The target was a VOC domain-containing protein with the sequence: MAAPRSLFHLAYHVRDLNVSRQFYKSVLGCREGRSTDTWVDFDFFGHQISLHLGEPFKTTNTGKVGDHMVPMPHLGVILEYPEWRSLADRLIDAKTEFVMEPQIRFEGQPGEQYTMFFRDPSGNPIEVKGFKDLATVYNA

The starting binder was a 116-residue nanobody (VHH), numbered sequentially along its chain, with the sequence: EVQLVESGGGLVQPGRSLTLSCAASGFTSRIFFMGWYRQAPGKQRELVAAIVNGIAYYADSVKGRFTISRDNAKNSIYLQMNSLRPEDTALYYCAAESLSSSDLYWGQGTQVTVSS

Here is the predicted structure of the unmutated complex.
């Protein structure tokens, strides 16, 4: 078995903890961790995020991705394709207003990947990439 | 320019109903969050109800009494407020955020006063 890898941790503000719980738990499928009246942890696809009640950080639509200008900064995770596909289907079923709809990029090339980009209820931008083989995430 | 225009506030007796409306204009991308906040004198602004990506959310204090709905064609939301109580007295603000914006946009507010 592979040795354990370090976990990533990110904290950011959300406008409402209960609305955020419903989104991260019920829509994204994340497991809730510890919490207080002012913050809640989630297991975000094997990494830890902490959602703190407060004013979200500002973003600018300055990241060029193909024909899109995406919010900067943003949170992302890279998933194996079956998990990415399952999540994309749930988000489509939930009528998500995507920044970038679930789509393939670099089809037929070494860097072939799937991506989707959306915002949480507080406007925090999230990109989720999918690869059929995680060994290829840096291939061009 | 982005504008949010609320209407429908007023003075009503306890137990009665009001419908608030908010029309959005000037957004250049799809609105993913649209909702109602309220602020009573001396209190912090609080979320009342919102539609986020087609899913309605409600504050516990209004669940079962208030219903939010959205007309995407008109970029409008409505708040049906039934069984109003004196503690619902507040300035009600419409708020919206689009896929291209970095902040909530706010309306000017419409006053709801529930008094016998």
């Amino acid at each position: 078995m592979a040795a354990p890898r370090s976990l990533f941790h990110l904290a950011y503000h959300v406008r409402d903890l209960n609305v955020s719980r419903q989104f991260y738990k019920s829509v994204l499928g994340c497991r809730e961790g510890r919490s207080t009246d002012t913050w809640v942890d989630f297991d975000f696809f094997g990494h830890q995020i902490s959602l703190h009640l407060g004013e979200p950080f500002k973003t600018t639509n300055t990241g060029k991705v193909g024909d899109h200008m995406v919010p900067m900064p943003h949170l992302g995770v890279i998933l194996e394709y079956p998990e990415w596909r399952s999540l994309a289907d749930r988000l489509i079923d939930a009528k998500t207003e995507f920044v970038m709809e679930p789509q393939i990029r670099f089809e037929g090339q070494p860097g072939e990947q799937y991506t989707m980009f959306f915002r949480d209820p507080s406007g925090n931008p999230i990109e989720v990439k999918g690869f059929k083989d995680l060994a290829t995430v840096y291939n061009a | 320019e982005v504008q949010l225009v609320e209407s429908g506030g007023g003075l009503v007796q306890p137990g009665r109903s009001l419908t608030l409306s908010c029309a959005a204009s000037g957004f250049t991308s799809r609105i993913f969050f649209m909702g109602w906040y309220r602020q009573a004198p001396g209190k912090q602004r609080e979320l009342v109800a919102a539609i986020v990506n087609g899913i309605a959310y409600y504050a516990d204090s209004v669940k079962g009494r208030f219903t939010i709905s959205r007309d995407n064609a008109k970029n409008s939301i409505y708040l049906q407020m039934n069984s109003l109580r004196p503690e619902d007295t507040a300035l009600y603000y419409c708020a919206a955020e689009s896929l291209s914006s970095s902040d909530l946009y706010w309306g000017q507010g419409t006053q709801v006063t529930v008094s016998s």

The site combined target helix residues V19, Q22 and A94, strand residue R119, and loops bearing R15, K58, T59, E97 to V99 and P121. The nanobody's CDR1 lay against target E97 and R119, its CDR2 met the helices and P121, and its CDR3 stretched from target V99 to R15 and K58. All structures and binding changes described here were computational predictions, not experimental observations. Each variant was built on and compared with the current lead, initially the starting design.

R30Y/S100Y scored far below the starting design. Binder R30 had formed a salt bridge with target E97 and a hydrogen bond to the target F98 backbone, while S100 only grazed target N61. The variant could not be placed reliably, but losing the charge pair was a plausible cause.

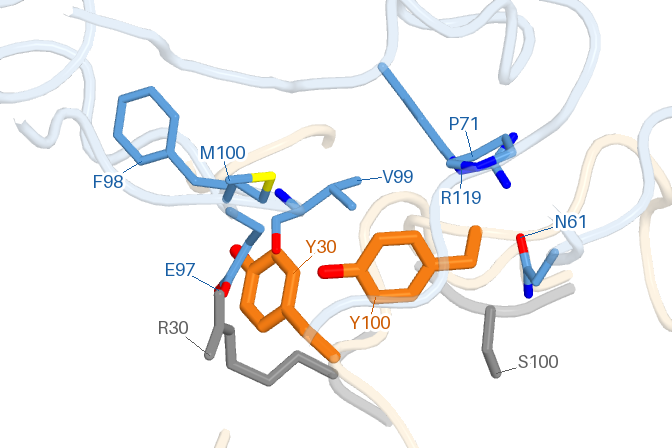
R30Y/S100Y is overlaid on the earlier pose near target N61, E97 and F98, with old side chains gray, new ones orange and target residues blue. The close-ups each come from a single predicted structure, whose polar contacts are dashed; the text goes by what most predictions agree on, which may be fewer bonds.

F32Y/S101R was a much poorer predicted binder and had no dependable pose. Binder F32 had rested against target E97, R119 and G123, and the S101 backbone had bonded to that arginine. An added hydroxyl may have crowded the site, or the new positive charge may have repelled target R119.

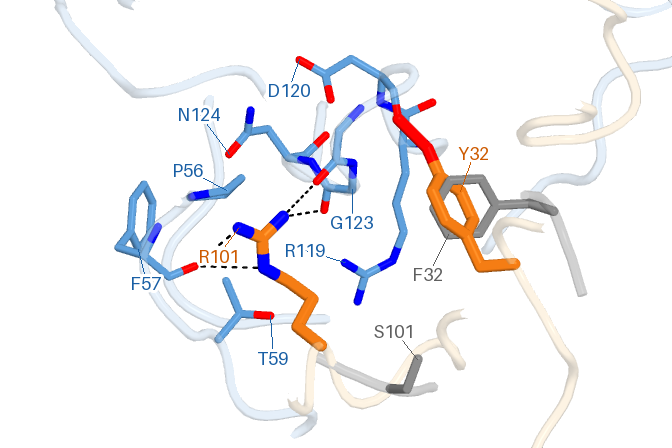
F32Y/S101R is shown with target T59, R119 and G123.

N53M/Y57S scored far below the current lead. Methionine lacked the amide with which binder N53 bonded to the target E97 backbone, and serine lacked the ring that covered target V19 and Q22. Either loss could have mattered, although the new binding geometry was uncertain.

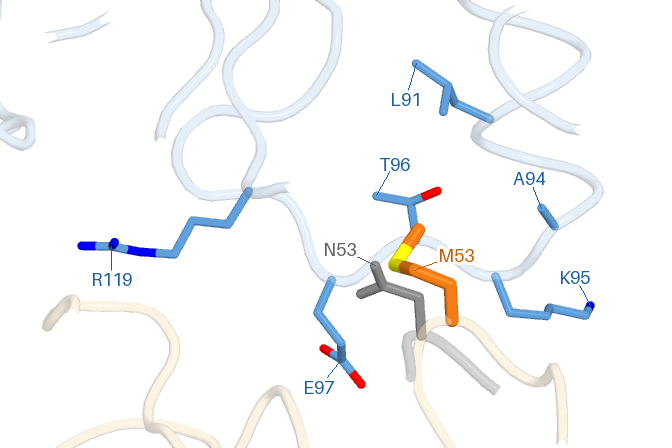
N53M is overlaid on the earlier pose beside target T96, E97 and R119.

L99I/S101F gave a much poorer predicted binder, with no trustworthy placement. Binder L99 had lain along target E97, F98 and V99, and both substituted positions had made backbone hydrogen bonds to target R119. Branching near the backbone or a bulky ring may have distorted this part of CDR3.

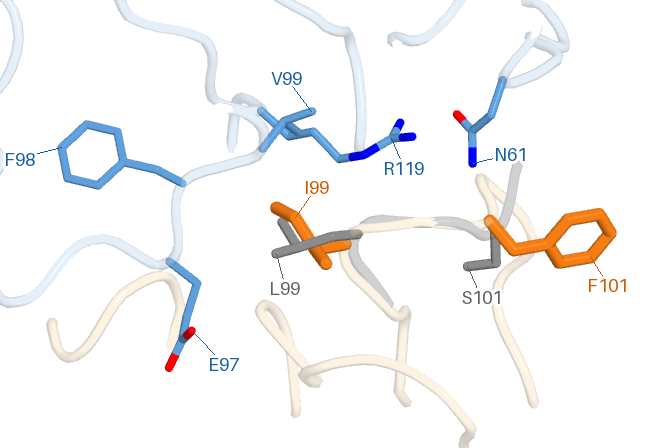
L99I/S101F is shown with target F98, V99 and R119.

Y57F/E97Q scored above the starting design and became the current lead. Binder F57 kept the packing against target V19 and Q22, while Q97 replaced a salt bridge to target R15 with a hydrogen bond. Binder S102 also gained a bond to target T59. A neutral partner apparently sufficed for target R15, but neither substitution was tested alone.

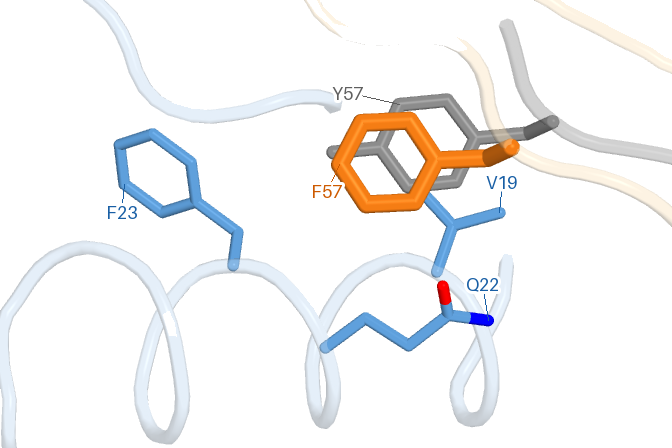
Y57F is shown with target V19, Q22 and F23.

I31L/L99P was a far poorer predicted binder. Binder position 31 remained peripheral, but proline lost leucine's packing and its backbone bond to target R119. Proline restricts the backbone and has no amide hydrogen, so it may have reshaped CDR3. Binder R30, F32 and S102 also lost contacts, despite gains around CDR2.

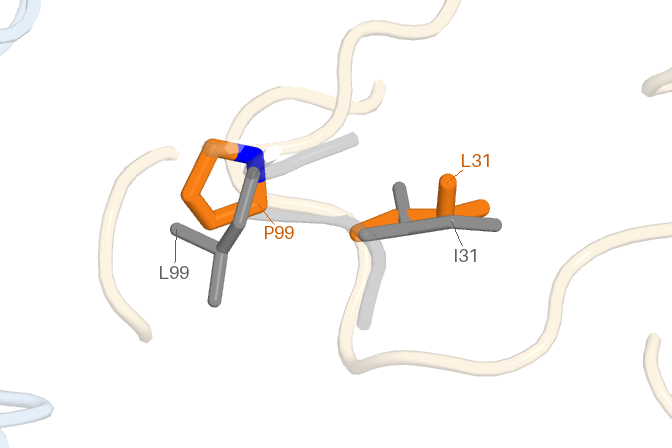
I31L/L99P is shown with the earlier binder superposed on the new pose.

S98T/D103G scored far below the current lead. Binder T98 only brushed target R119, while glycine removed the salt bridge from D103 to target K58. Neighbouring S102 lost its hydrogen bonds to target T59, suggesting a loosened loop.

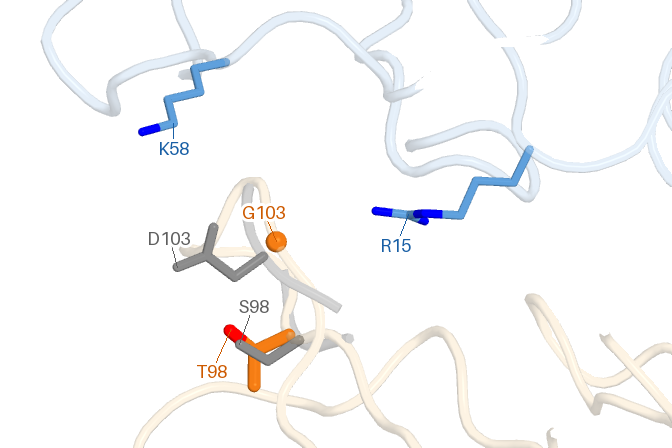
S98T/D103G is shown with target R15 and K58.

With F32W/L104H, the nanobody was a much poorer predicted binder and its orientation was unresolved. Tryptophan may have been too large for the space beside target R119 and G123. Histidine may also have been a poor replacement for the leucine that lay against target R15.

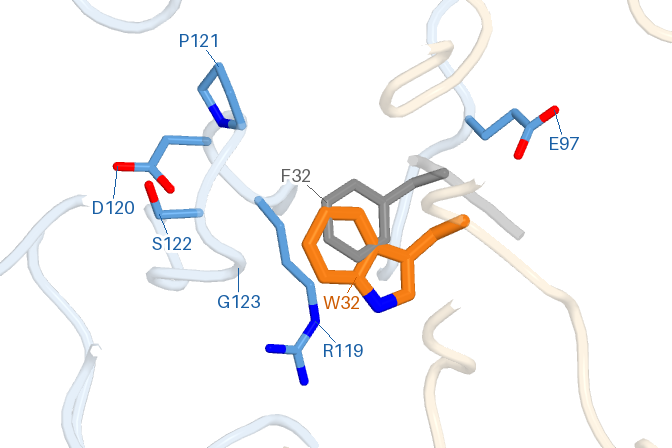
F32W is shown with target E97, R119, P121 and G123.

I31V/F33M scored far below the current lead. Binder I31 and F33 had only skimmed target E97 and P121, respectively, so their direct contacts explained little. Binder R30 lost its packing on target E97 and its bond to target F98, hinting at a shift in CDR1.

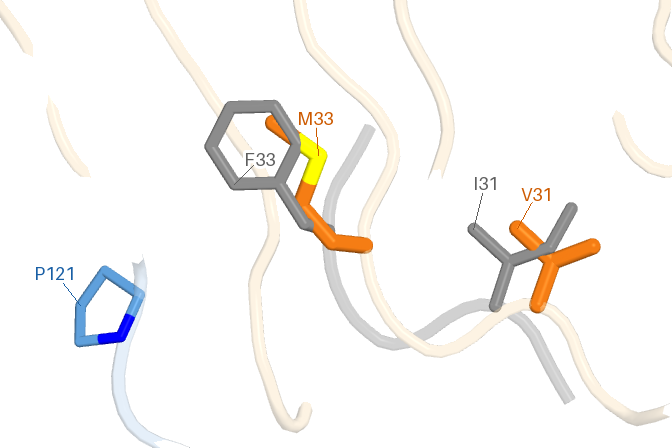
I31V/F33M is shown with target P121.

G54Y/D103G was a poorer predicted binder. Binder Y54 gained packing against target K95 and a hydrogen bond to target E97, but the salt bridge to target K58 disappeared. That loss, with others at binder L47, N53 and I55, may have outweighed the gains.

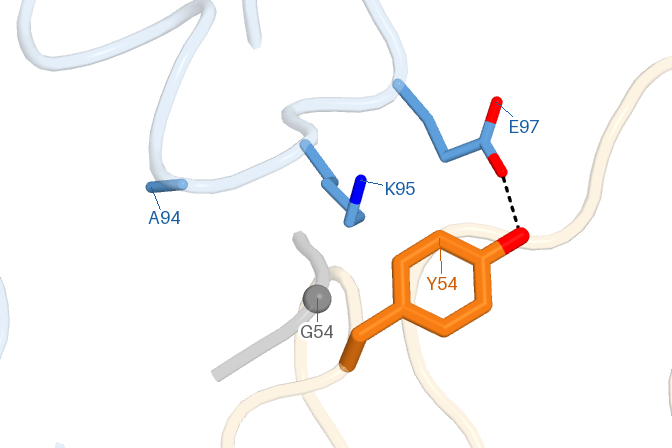
G54Y is shown with target A94, K95 and E97.

F33I/L99Q scored far below the current lead and yielded no reliable complex. Polar glutamine may have been ill suited to leucine's place against target F98 and V99, while removing the binder F33 ring near target P121 may have unsettled CDR1.

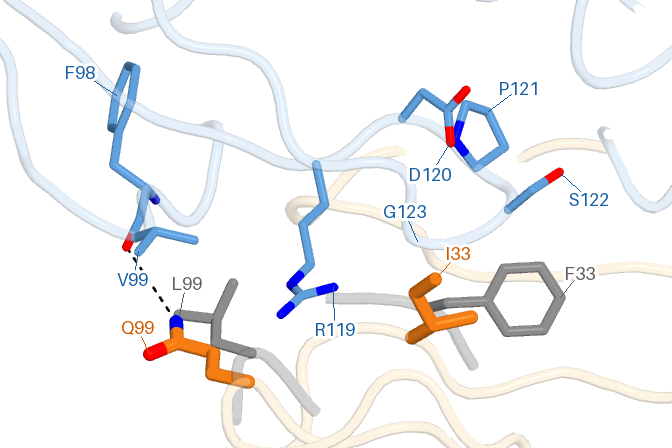
F33I/L99Q is shown with target F98, V99, R119 and P121.

L99H/S102Q scored about level with the current lead and was not retained. Binder H99 preserved packing on target F98 and V99 and added hydrogen bonds, including to the target E97 and F98 backbone. Binder Q102 kept the bond to the target T59 backbone. Contacts lost at binder R30, F32 and N53 may have cancelled any benefit.

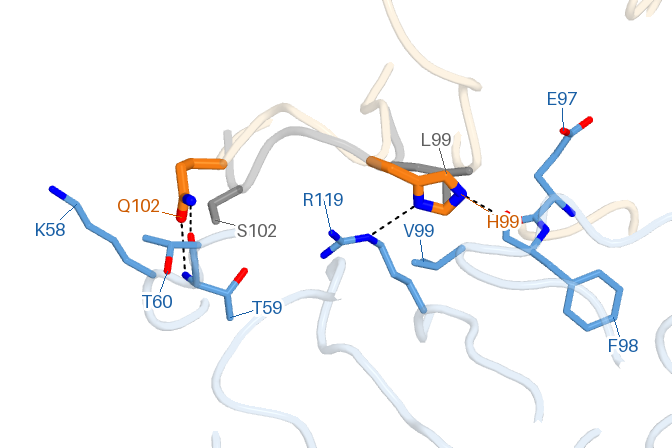
L99H/S102Q is shown with target K58, T59, F98, V99 and R119.

N53S/Q97T gave a poorer predicted binder. Binder S53 bonded to target E97 backbone to backbone, but the shorter T97 lost the hydrogen bond to target R15. This loss and diminished CDR1 contacts possibly outweighed new packing by binder F57 and L99.

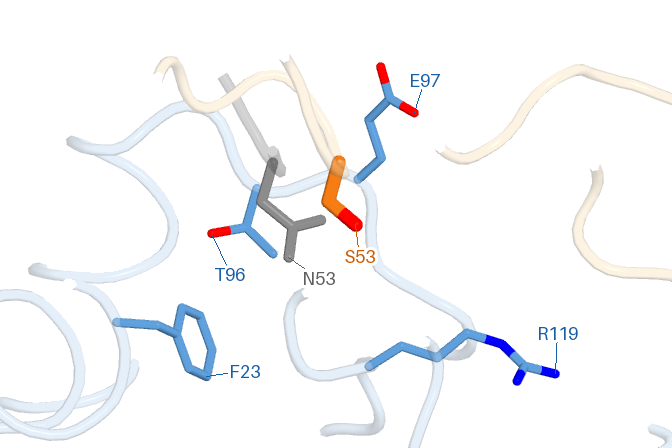
N53S is shown with target T96, E97 and R119.

G54A/A56P was a better predicted binder and became the current lead. Binder A54 packed against target K95, which glycine had scarcely reached, and F32 gained contact with target P121, although L47, N53 and I55 lost contacts. Binder P56 had no persistent partner. Both substitutions restrict backbone motion and may have steadied CDR2.

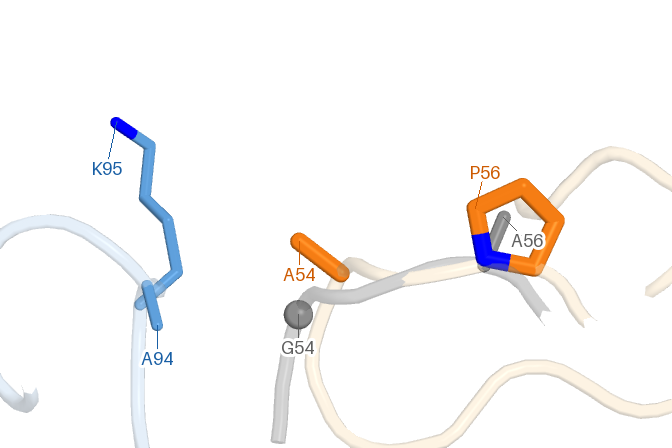
G54A/A56P is shown with target A94 and K95.

I31Y/S101E scored below the current lead. Binder position 31 lost a marginal contact with target E97, and position 101 stayed at the fringe of target R119. These small changes did not explain the decline.

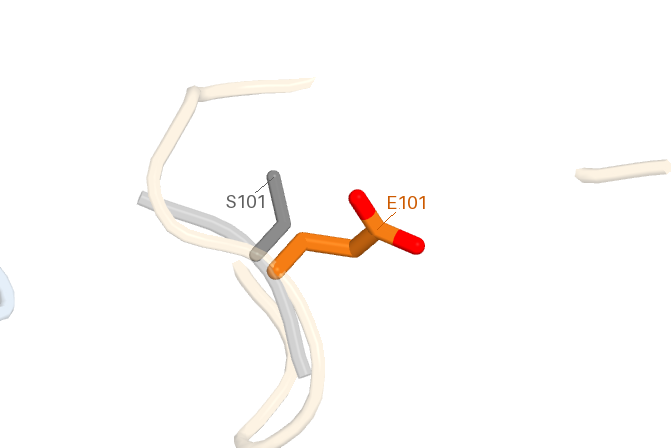
S101E is shown with no target residue close enough to draw.

N53G/F57Y scored above the current lead and replaced it. Glycine gave up contacts with target T96 and E97, but binder A54 gained a backbone-to-backbone hydrogen bond with target A94, against which I55 now packed. Glycine's flexibility may have let CDR2 settle onto that helix. The restored binder Y57 covered target V19 and Q22 as phenylalanine had, and its contribution could not be separated.

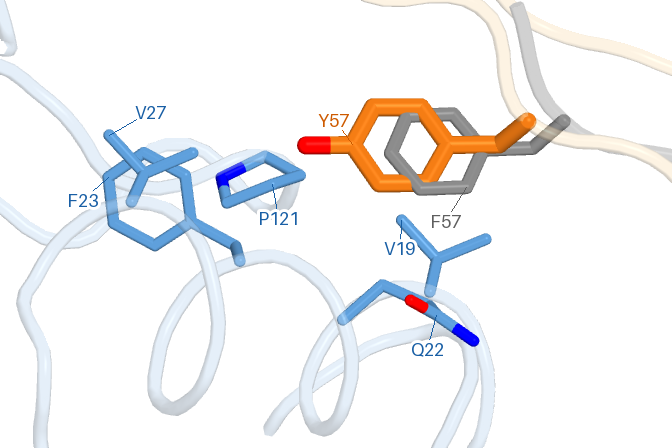
F57Y is shown with target V19, Q22 and F23.

S100N/L104D was a far poorer predicted binder, without a credible pose. Binder S100 had made little contact, whereas L104 had leaned on target R15. Although aspartate offered a complementary charge, leucine's nonpolar packing along the arginine may have mattered more.

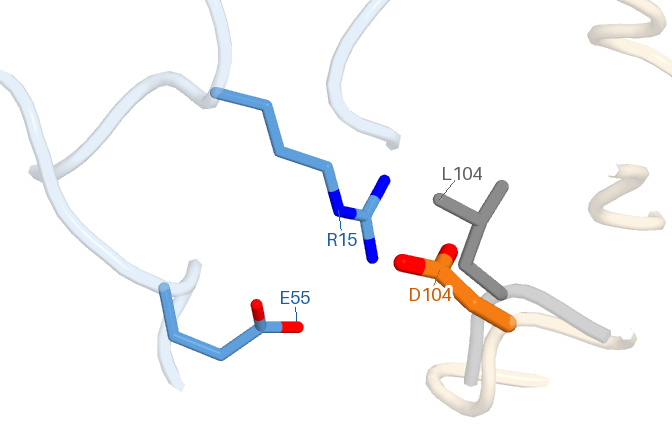
L104D is overlaid on the earlier pose near target R15 and E55.

V52M/A54Q left predicted binding essentially unchanged and was not carried forward. Binder M52 extended its packing from target P121 to D120, and Q54 kept the bond to target A94 while adding one to the target D93 backbone. Possibly offsetting this, binder L99 lost contact with target E97, and D103 approached the like-charged target E55.

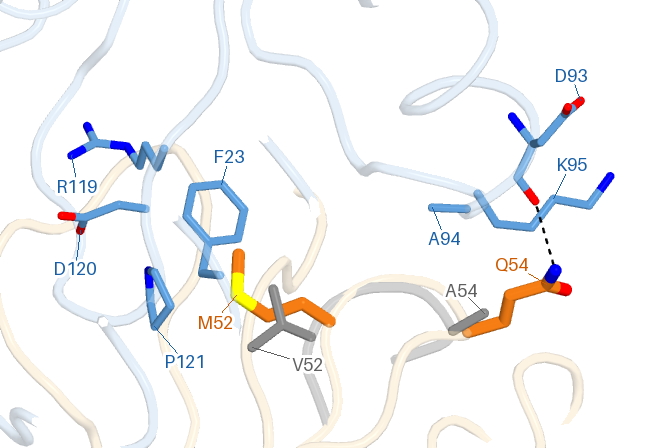
V52M/A54Q is shown with target D93, A94, D120 and P121.

The best design carried N53G/G54A/A56P/E97Q, with position 57 returned to tyrosine. It was a far better predicted binder than the start and had a confidently modelled interface. Its sequence was: EVQLVESGGGLVQPGRSLTLSCAASGFTSRIFFMGWYRQAPGKQRELVAAIVGAIPYYADSVKGRFTISRDNAKNSIYLQMNSLRPEDTALYYCAAQSLSSSDLYWGQGTQVTVSS

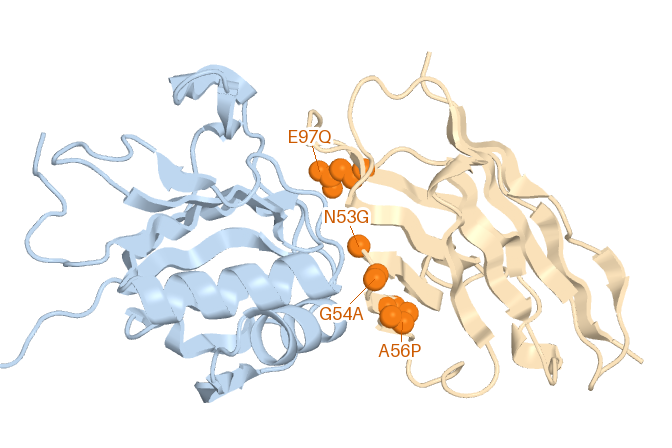
The final complex is shown with the target pale blue, the binder pale orange and side chains that differ from the start as orange spheres.

Overall, the predictions favored a binder with arginine at 30 to pair with target E97, phenylalanine at 32 against target R119 and P121, and phenylalanine retained at 33. In CDR2 they favored G53, A54 and P56, in a loop meeting target A94 and K95, and an aromatic ring at 57 over target V19 and Q22. In CDR3 they favored Q97 and L104 beside target R15, leucine at 99 against target V99 (histidine was tolerated), and a hydrogen-bonding residue at 102 for target T59. Variants with larger rings at 32, isoleucine, proline or glutamine at 99, larger residues at 101, glycine at 103 or polar residues at 104 were poorer predicted binders, as were those altered at 30, 31 or 33. These are the changes to avoid, with the caution that substitutions came in pairs and each position's preference was inferred.